# Tuning a nanobody against a Myxococcota carrier domain

The target is a carrier domain-containing protein from Myxococcota, and the sequence used may be just one domain of it.

Target sequence: MSSELETQVTTLVAETIHESTGLEVDLTPETALIDEGYLDSLTVLQLFAKLQESFEIELDMDDLTEESFGSTKGIAALVAERRG

Starting nanobody: EVQLVESGGGLVQPGGSLRLSCAASGFTLDTYDLAWFRQAPGKEREGVSGILLLFDKTYYADSVKGRFTISSDNAKNTVYLQMNSLRPEDTAVYYCARVRGPLGRFLRPSNADYWGKGTLVTVSS

The predicted pose of the binder on its target:
Amino acid sequence: MSSELETQVTTLVAETIHESTGLEVDLTPETALIDEGYLDSLTVLQLFAKLQESFEIELDMDDLTEESFGSTKGIAALVAERRG
Amino acid sequence: EVQLVESGGGLVQPGGSLRLSCAASGFTLDTYDLAWFRQAPGKEREGVSGILLLFDKTYYADSVKGRFTISSDNAKNTVYLQMNSLRPEDTAVYYCARVRGPLGRFLRPSNADYWGKGTLVTVSS
């Protein structure tokens, strides 16, 4: 996992939260997005779509999990897996 | 039109239990999240519990953690708040709200775009 991908995903997540809810957040790859309650249901769905578009990957509904979307590090791992 | 209708409030003795219901209409529980707030006499409205419906993930204020449980029944478009081990300081009007944004410790009344009318819970000897 490159730190560059984690940085790109962290930026995308923060932007998506802002676009969706107006909230400005300072995130790290380890931020507990779901446990700390940073995400609402609509933001997760918007992020799901933006990840596929931005990284040119395919995700399915089985990828919508707390384990994958619980941190930007987890999301970056999912993206890396699907690129490859 | 979006509507939220709370029920289940009442008078209960300390240590007792109540179950609040919030029946939602005008939207489905698959894309919007719900939360319970409360307002005690002379205090500001505060978040009590929220549910991230996509993952069925629940959040609680520290003052109610371990005593209150939020849950949903999507087939009935309804969210519940099971309140156990009630204390006099839990006395408040309880509101159901549809919320956007953070559901955890940052949950604030400003995150709500629709409110129910509230249901009164009184905990007294």

The site centres on target residues Ile34 to Leu45, flanked by Ser20 to Leu23 and by Leu64 to Phe69. It combines helices and loops, mixing hydrophobic side chains with the acidic Asp35, Glu36, Asp40 and Glu66.

All structures and binding effects here come from computational prediction, not laboratory measurement. Numbering runs sequentially along each chain rather than following an antibody scheme. Every substitution is in the nanobody. Each variant is built on and compared with the reference, the best design so far, and replaces it only if predicted to be better.

## 1. K57R + P102M

Predicted binding is improved, and this variant becomes the reference. In CDR2, Arg57 keeps the lysine's salt bridges to target Asp35 and Glu66. In CDR3, Met102 extends the proline's contact with target Leu23 to Gly37 and Tyr38, although binder Phe106 leaves Tyr38. The methionine's reach may help, but neither substitution is tested alone.

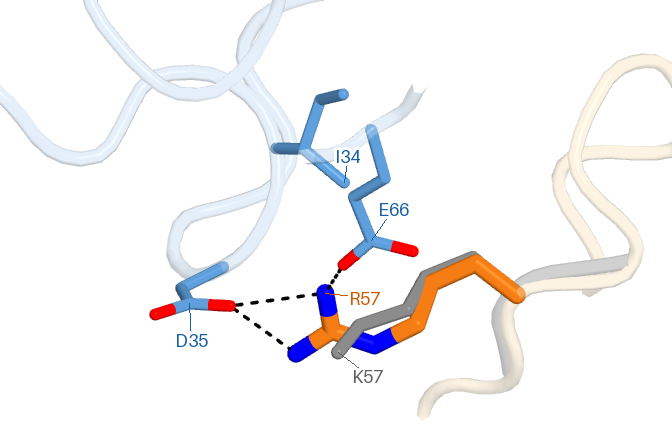
K57R beside target Ile34, Asp35 and Glu66, with the old side chain gray, the new one orange and target residues blue. Here and below, any dashes link polar atoms that lie close in one sampled model; the text counts only contacts that most of the models share.

## 2. G101D + M102S

This pair is predicted to impair binding severely. Binder Gly101 makes a backbone hydrogen bond to target Asp40; Asp101 loses it and brings a like charge nearby. Ser102 keeps none of the methionine's packing, and several contacts outside CDR3 also go. Either change could be responsible.

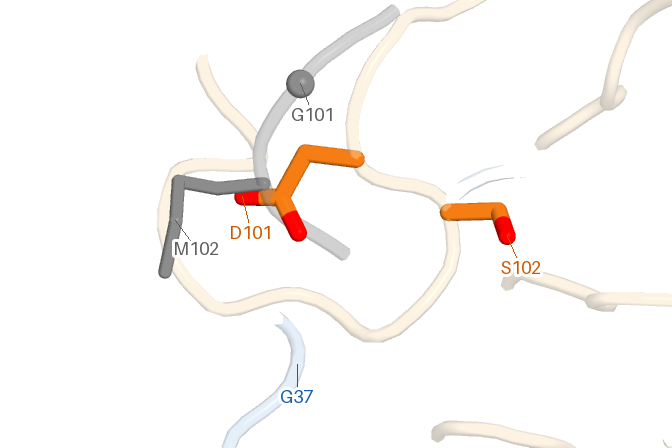
G101D + M102S near target Gly37, with the old binder laid onto the new pose.

## 3. L53A + L54V

Predicted affinity is higher, so both substitutions enter the reference. These CDR2 positions keep their backbone hydrogen bonds to target Ser41, which need no particular side chain. Val54 still rests against target Ser41 and Val44 but gives up Leu45. The contacts do not explain the gain.

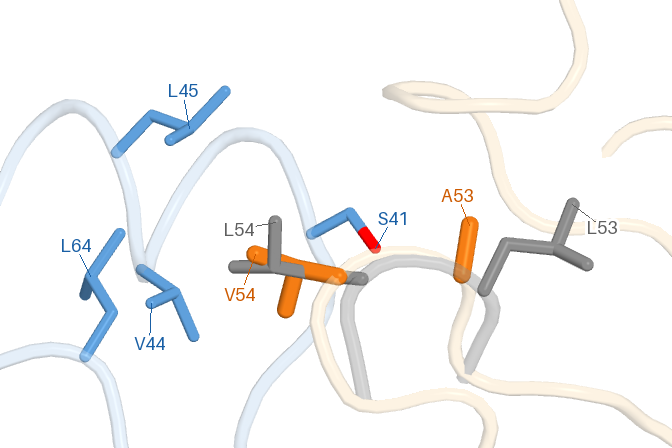
L53A + L54V with target Ser41, Val44, Leu45 and Leu64.

## 4. R100N + L103P

Predicted binding is sharply reduced. Binder Arg100 forms a salt bridge with target Asp40, hydrogen bonds to Ser20 and lies against Leu42, whereas the short, neutral Asn100 only grazes Asp40. Pro103 lacks an amide hydrogen and loses the leucine's backbone hydrogen bond with target Gly37. Both losses plausibly matter.

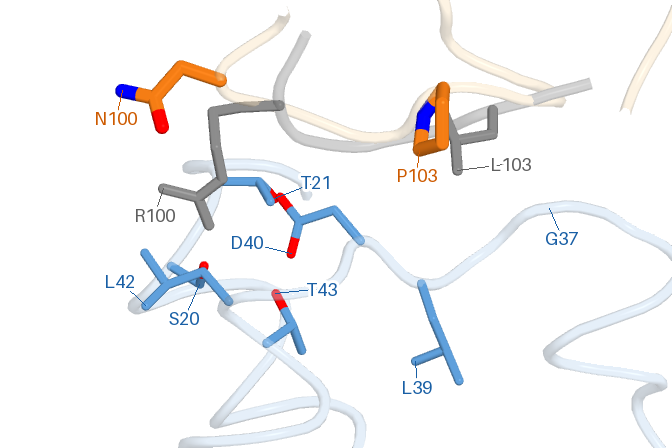
R100N + L103P with target Ser20, Gly37, Asp40 and Leu42.

## 5. L52R + L103F

These substitutions are expected to reduce affinity greatly, and no reliable binding geometry emerges. In the reference, binder Leu52 sits against target Asp40 and Ser41, while Leu103 bonds to Gly37 through its backbone. The larger replacements may not fit, even with arginine's charge opposite to that of Asp40.

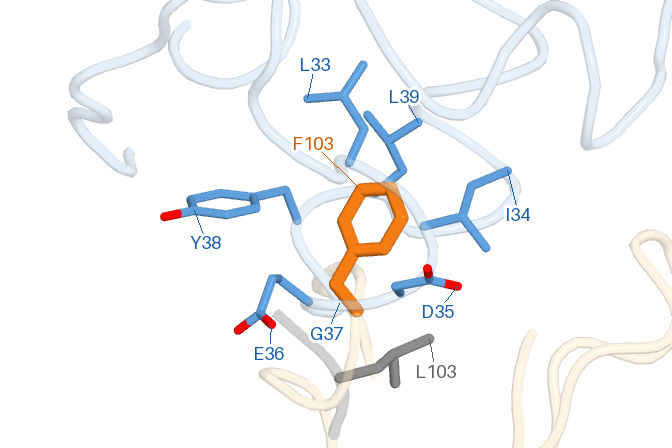
L103F near target Glu36, Gly37 and Tyr38, with the variant laid onto the earlier design's pose.

## 6. Y32M + G101K

Predicted affinity is much lower. In CDR1, Met32 loses the tyrosine's packing against target Leu42. Lys101 keeps the backbone bond to target Asp40 and reaches Thr21, but binder Tyr59 no longer packs against target Ile34. Preserving that backbone bond is evidently not enough.

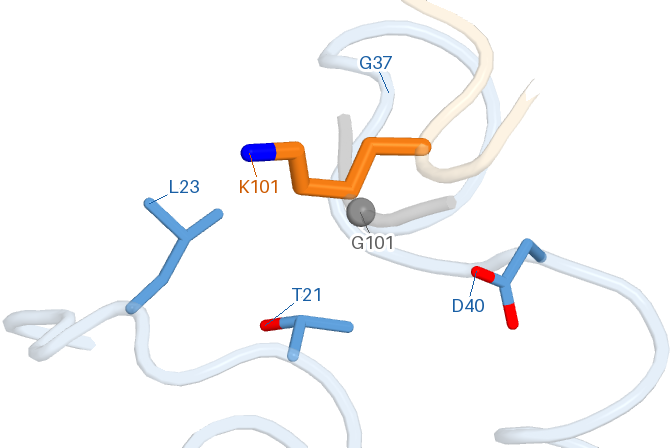
G101K with target Thr21, Leu23, Gly37 and Asp40.

## 7. R100K + G101A

Predicted binding is strongly reduced, and the nanobody's placement becomes uncertain. Lysine keeps the charge but may be unable to bridge target Ser20 and Asp40 as arginine's branched guanidinium does. Alanine adds a methyl group where the binder backbone meets Asp40. Chemically conservative changes can still be costly together.

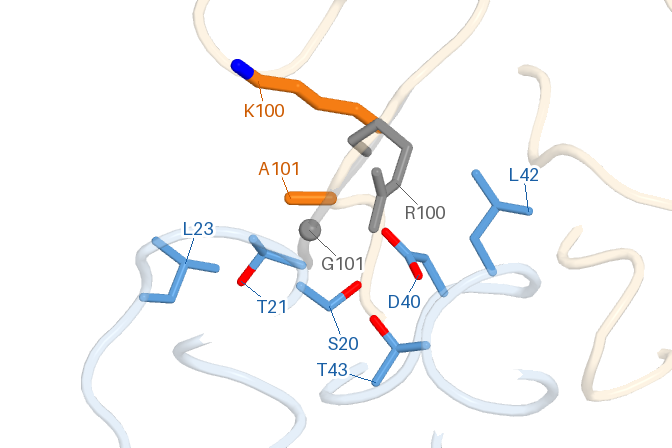
R100K + G101A near target Ser20, Asp40 and Leu42, with the variant laid onto the earlier design's pose.

## 8. T31I + M102N

Predicted binding is essentially unchanged, so the reference stays. Binder Ile31 touches target Leu45 just as threonine does. Asn102 trades the methionine's contacts with target Leu23 and Tyr38 for one with Gly37. Both positions appear to have some latitude, unless their effects cancel.

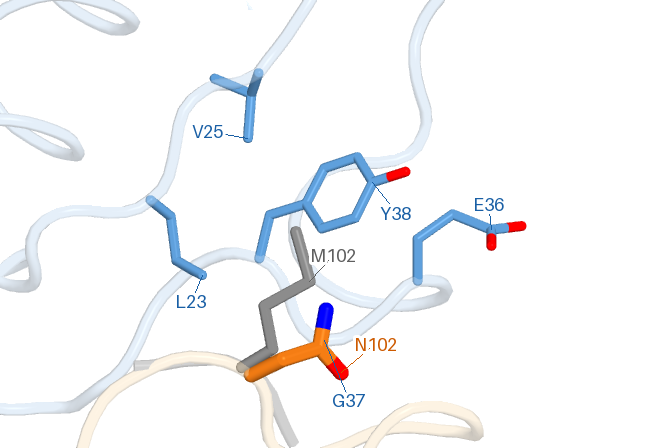
M102N with target Leu23, Gly37 and Tyr38.

## 9. D33S + Y59S

A large drop in affinity is predicted, with no dependable model of the complex. Binder Asp33 hydrogen bonds to both the backbone and side chain of target Ser41, despite the like charge of nearby Asp40. Binder Tyr59 bonds to the target Ile34 backbone and covers Ile34 and Gly37. Serine is probably too short to reproduce these interactions.

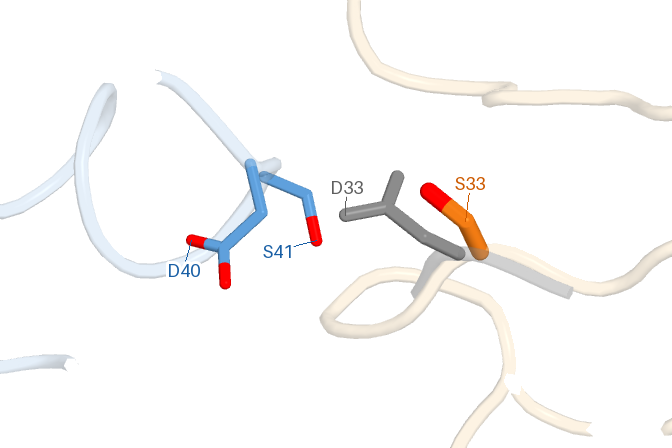
D33S beside target Asp40 and Ser41.

## 10. Y32H + L52V

This variant is predicted to bind far more weakly. His32 makes no lasting target contact where tyrosine meets Leu42, and the shorter Val52 keeps target Asp40 but loses Ser41. Binder Phe55 also exchanges target Thr65 and Glu66 for Leu39, suggesting that the disturbance spreads.

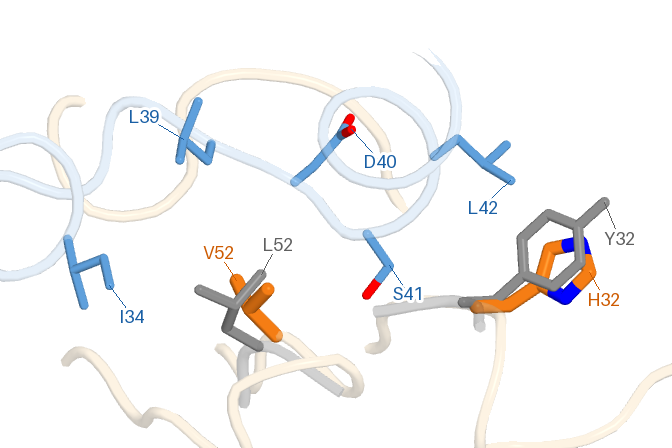
Y32H + L52V with target Asp40, Ser41 and Leu42.

## 11. F55K + F106R

Predicted binding is reduced by a wide margin. Binder Phe55 lies among target Ile34, Val44, Leu64, Thr65, Glu66 and Phe69; Lys55 retains only Leu64. Arg106 gains a hydrogen bond to target Tyr38, where phenylalanine has only a marginal contact with Glu36. Replacing a ring with a charged chain in a largely hydrophobic patch is the likelier cause.

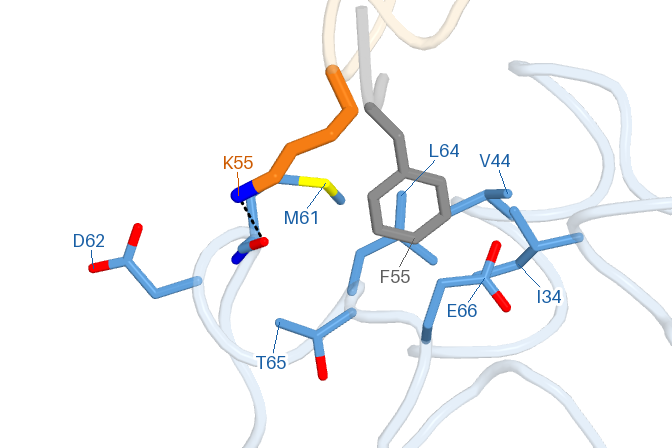
F55K with target Ile34, Val44, Leu64, Thr65 and Glu66.

## 12. R100L + G101E

The pair is expected to reduce affinity drastically, leaving the binding mode unresolved. Leucine cannot supply arginine's salt bridge to target Asp40 or its hydrogen bonds to Ser20. Glu101 would also add negative charge near Asp40, so both substitutions seem poorly matched to this surface.

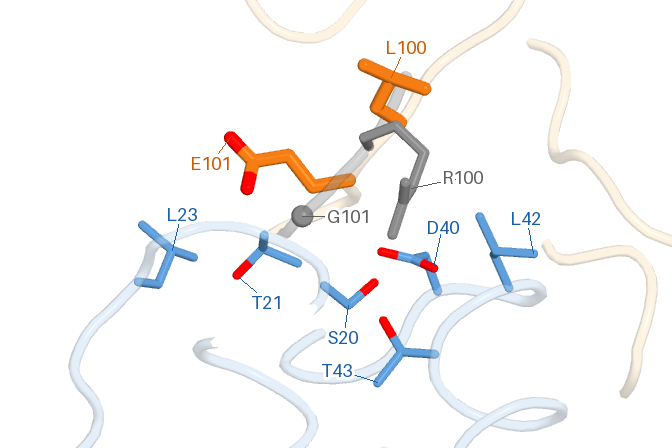
R100L + G101E with target Ser20, Asp40 and Leu42.

## 13. Y59N + G101V

Predicted affinity falls steeply. Asn59 loses the tyrosine's hold on target Ile34 and Gly37. Val101 keeps the backbone bond to target Asp40 and adds contacts with Thr21 and Leu23, but neighbouring binder Met102 loses Leu23 and Tyr38. The new side chain may gain its packing at the methionine's expense.

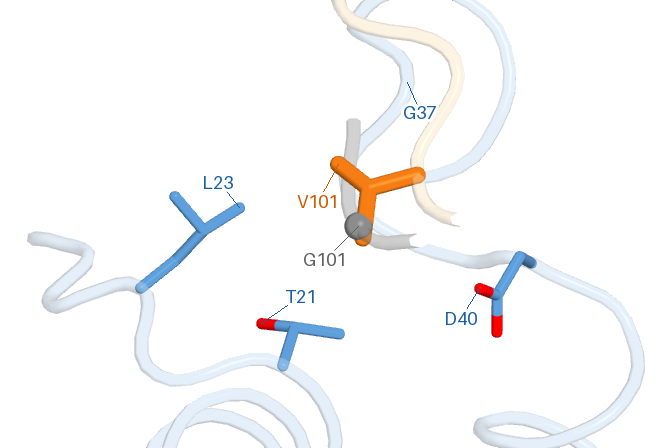
G101V with target Thr21, Leu23, Gly37 and Asp40.

## 14. D33N + G101F

These changes are predicted to impair binding heavily, and the complex cannot be modelled with confidence. Asn33 would remove the like charge near target Asp40, but could alter the hydrogen bonding to Ser41. Phe101 puts a bulky ring in place of glycine, so the value of the charge change cannot be judged separately.

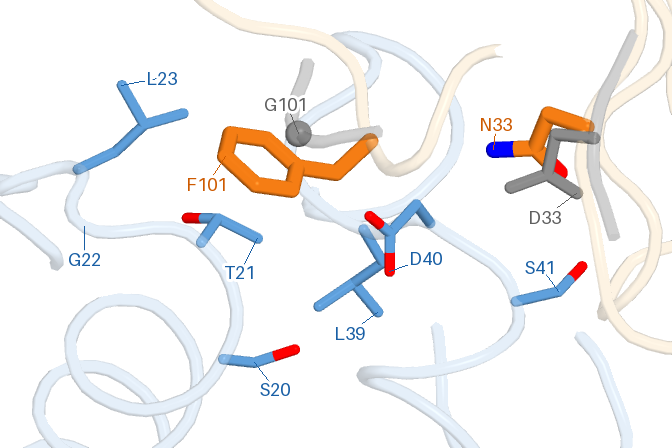
D33N + G101F near target Thr21, Asp40 and Ser41, with the variant laid onto the earlier design's pose.

## 15. T31I + G101L

Predicted binding is greatly reduced. Binder Ile31 again keeps its contact with target Leu45. Leu101 loses the backbone bond to target Asp40, and binder Arg57 and Tyr59 both lose packing. Since T31I is tolerated in variant 8, G101L is the likely cause, perhaps because this loop needs glycine's small size or flexibility.

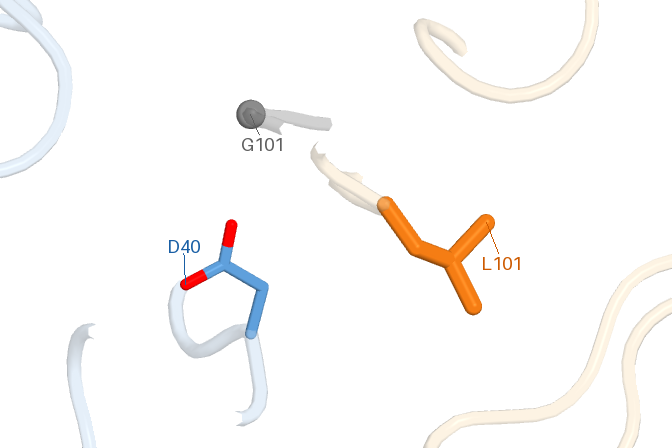
G101L beside target Asp40, with the old binder laid onto the new pose.

## 16. R100V + M102N

Affinity is predicted to be much lower. Val100 only brushes target Ser20, Asp40 and Leu42, with none of arginine's polar bonds. Asn102 touches target Leu23 and hydrogen bonds to the Tyr38 backbone. Because M102N is tolerated in variant 8, losing the arginine is the more probable explanation.

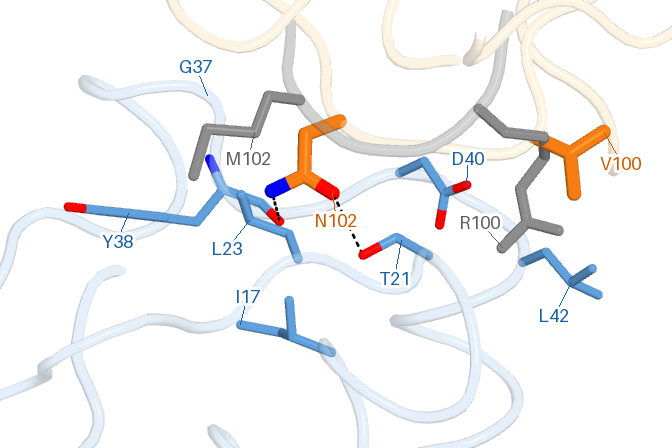
R100V + M102N with target Leu23, Tyr38, Asp40 and Leu42.

## The final design and what the target wants

The best design is variant 3, carrying L53A + L54V + K57R + P102M. Its interface is modelled with confidence, and its predicted binding is far better than the starting nanobody's.

Final sequence: EVQLVESGGGLVQPGGSLRLSCAASGFTLDTYDLAWFRQAPGKEREGVSGILAVFDRTYYADSVKGRFTISSDNAKNTVYLQMNSLRPEDTAVYYCARVRGMLGRFLRPSNADYWGKGTLVTVSS

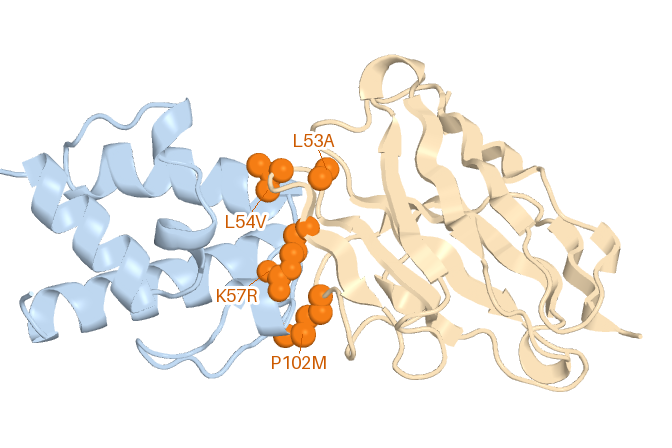
The final complex, with the target pale blue, the binder pale orange and side chains that differ from the start as orange spheres.

Because substitutions come in pairs, preferences at single positions are inferences. The predictions favor a binder organized around target Asp40 and Ser41. Binder Arg100 supplies a long, positive hydrogen-bond donor spanning target Asp40 and Ser20, and Gly101 brings the backbone close. Binder Asp33, Leu52 and the backbone at 53 and 54 surround target Ser41, with smaller side chains at 53 and 54 fitting well.

Around this centre, the predictions favor aromatic binder residues: Phe55 in the patch containing target Val44 and Phe69, Tyr59 over Ile34, and Tyr32 against Leu42. Positive binder residues Arg57 and Arg105 meet the acidic rim of target Asp35, Glu66 and Glu36, and the binder's Leu103 backbone pairs with target Gly37. Binder positions 31 and 102 appear more forgiving.

The predictions argue against replacing the binder's Arg100, adding a side chain at 101, putting a charge at 55, or giving up the aromatic rings at 32 and 59. Every variant that alters binder position 33, 52 or 103 also has much lower predicted affinity.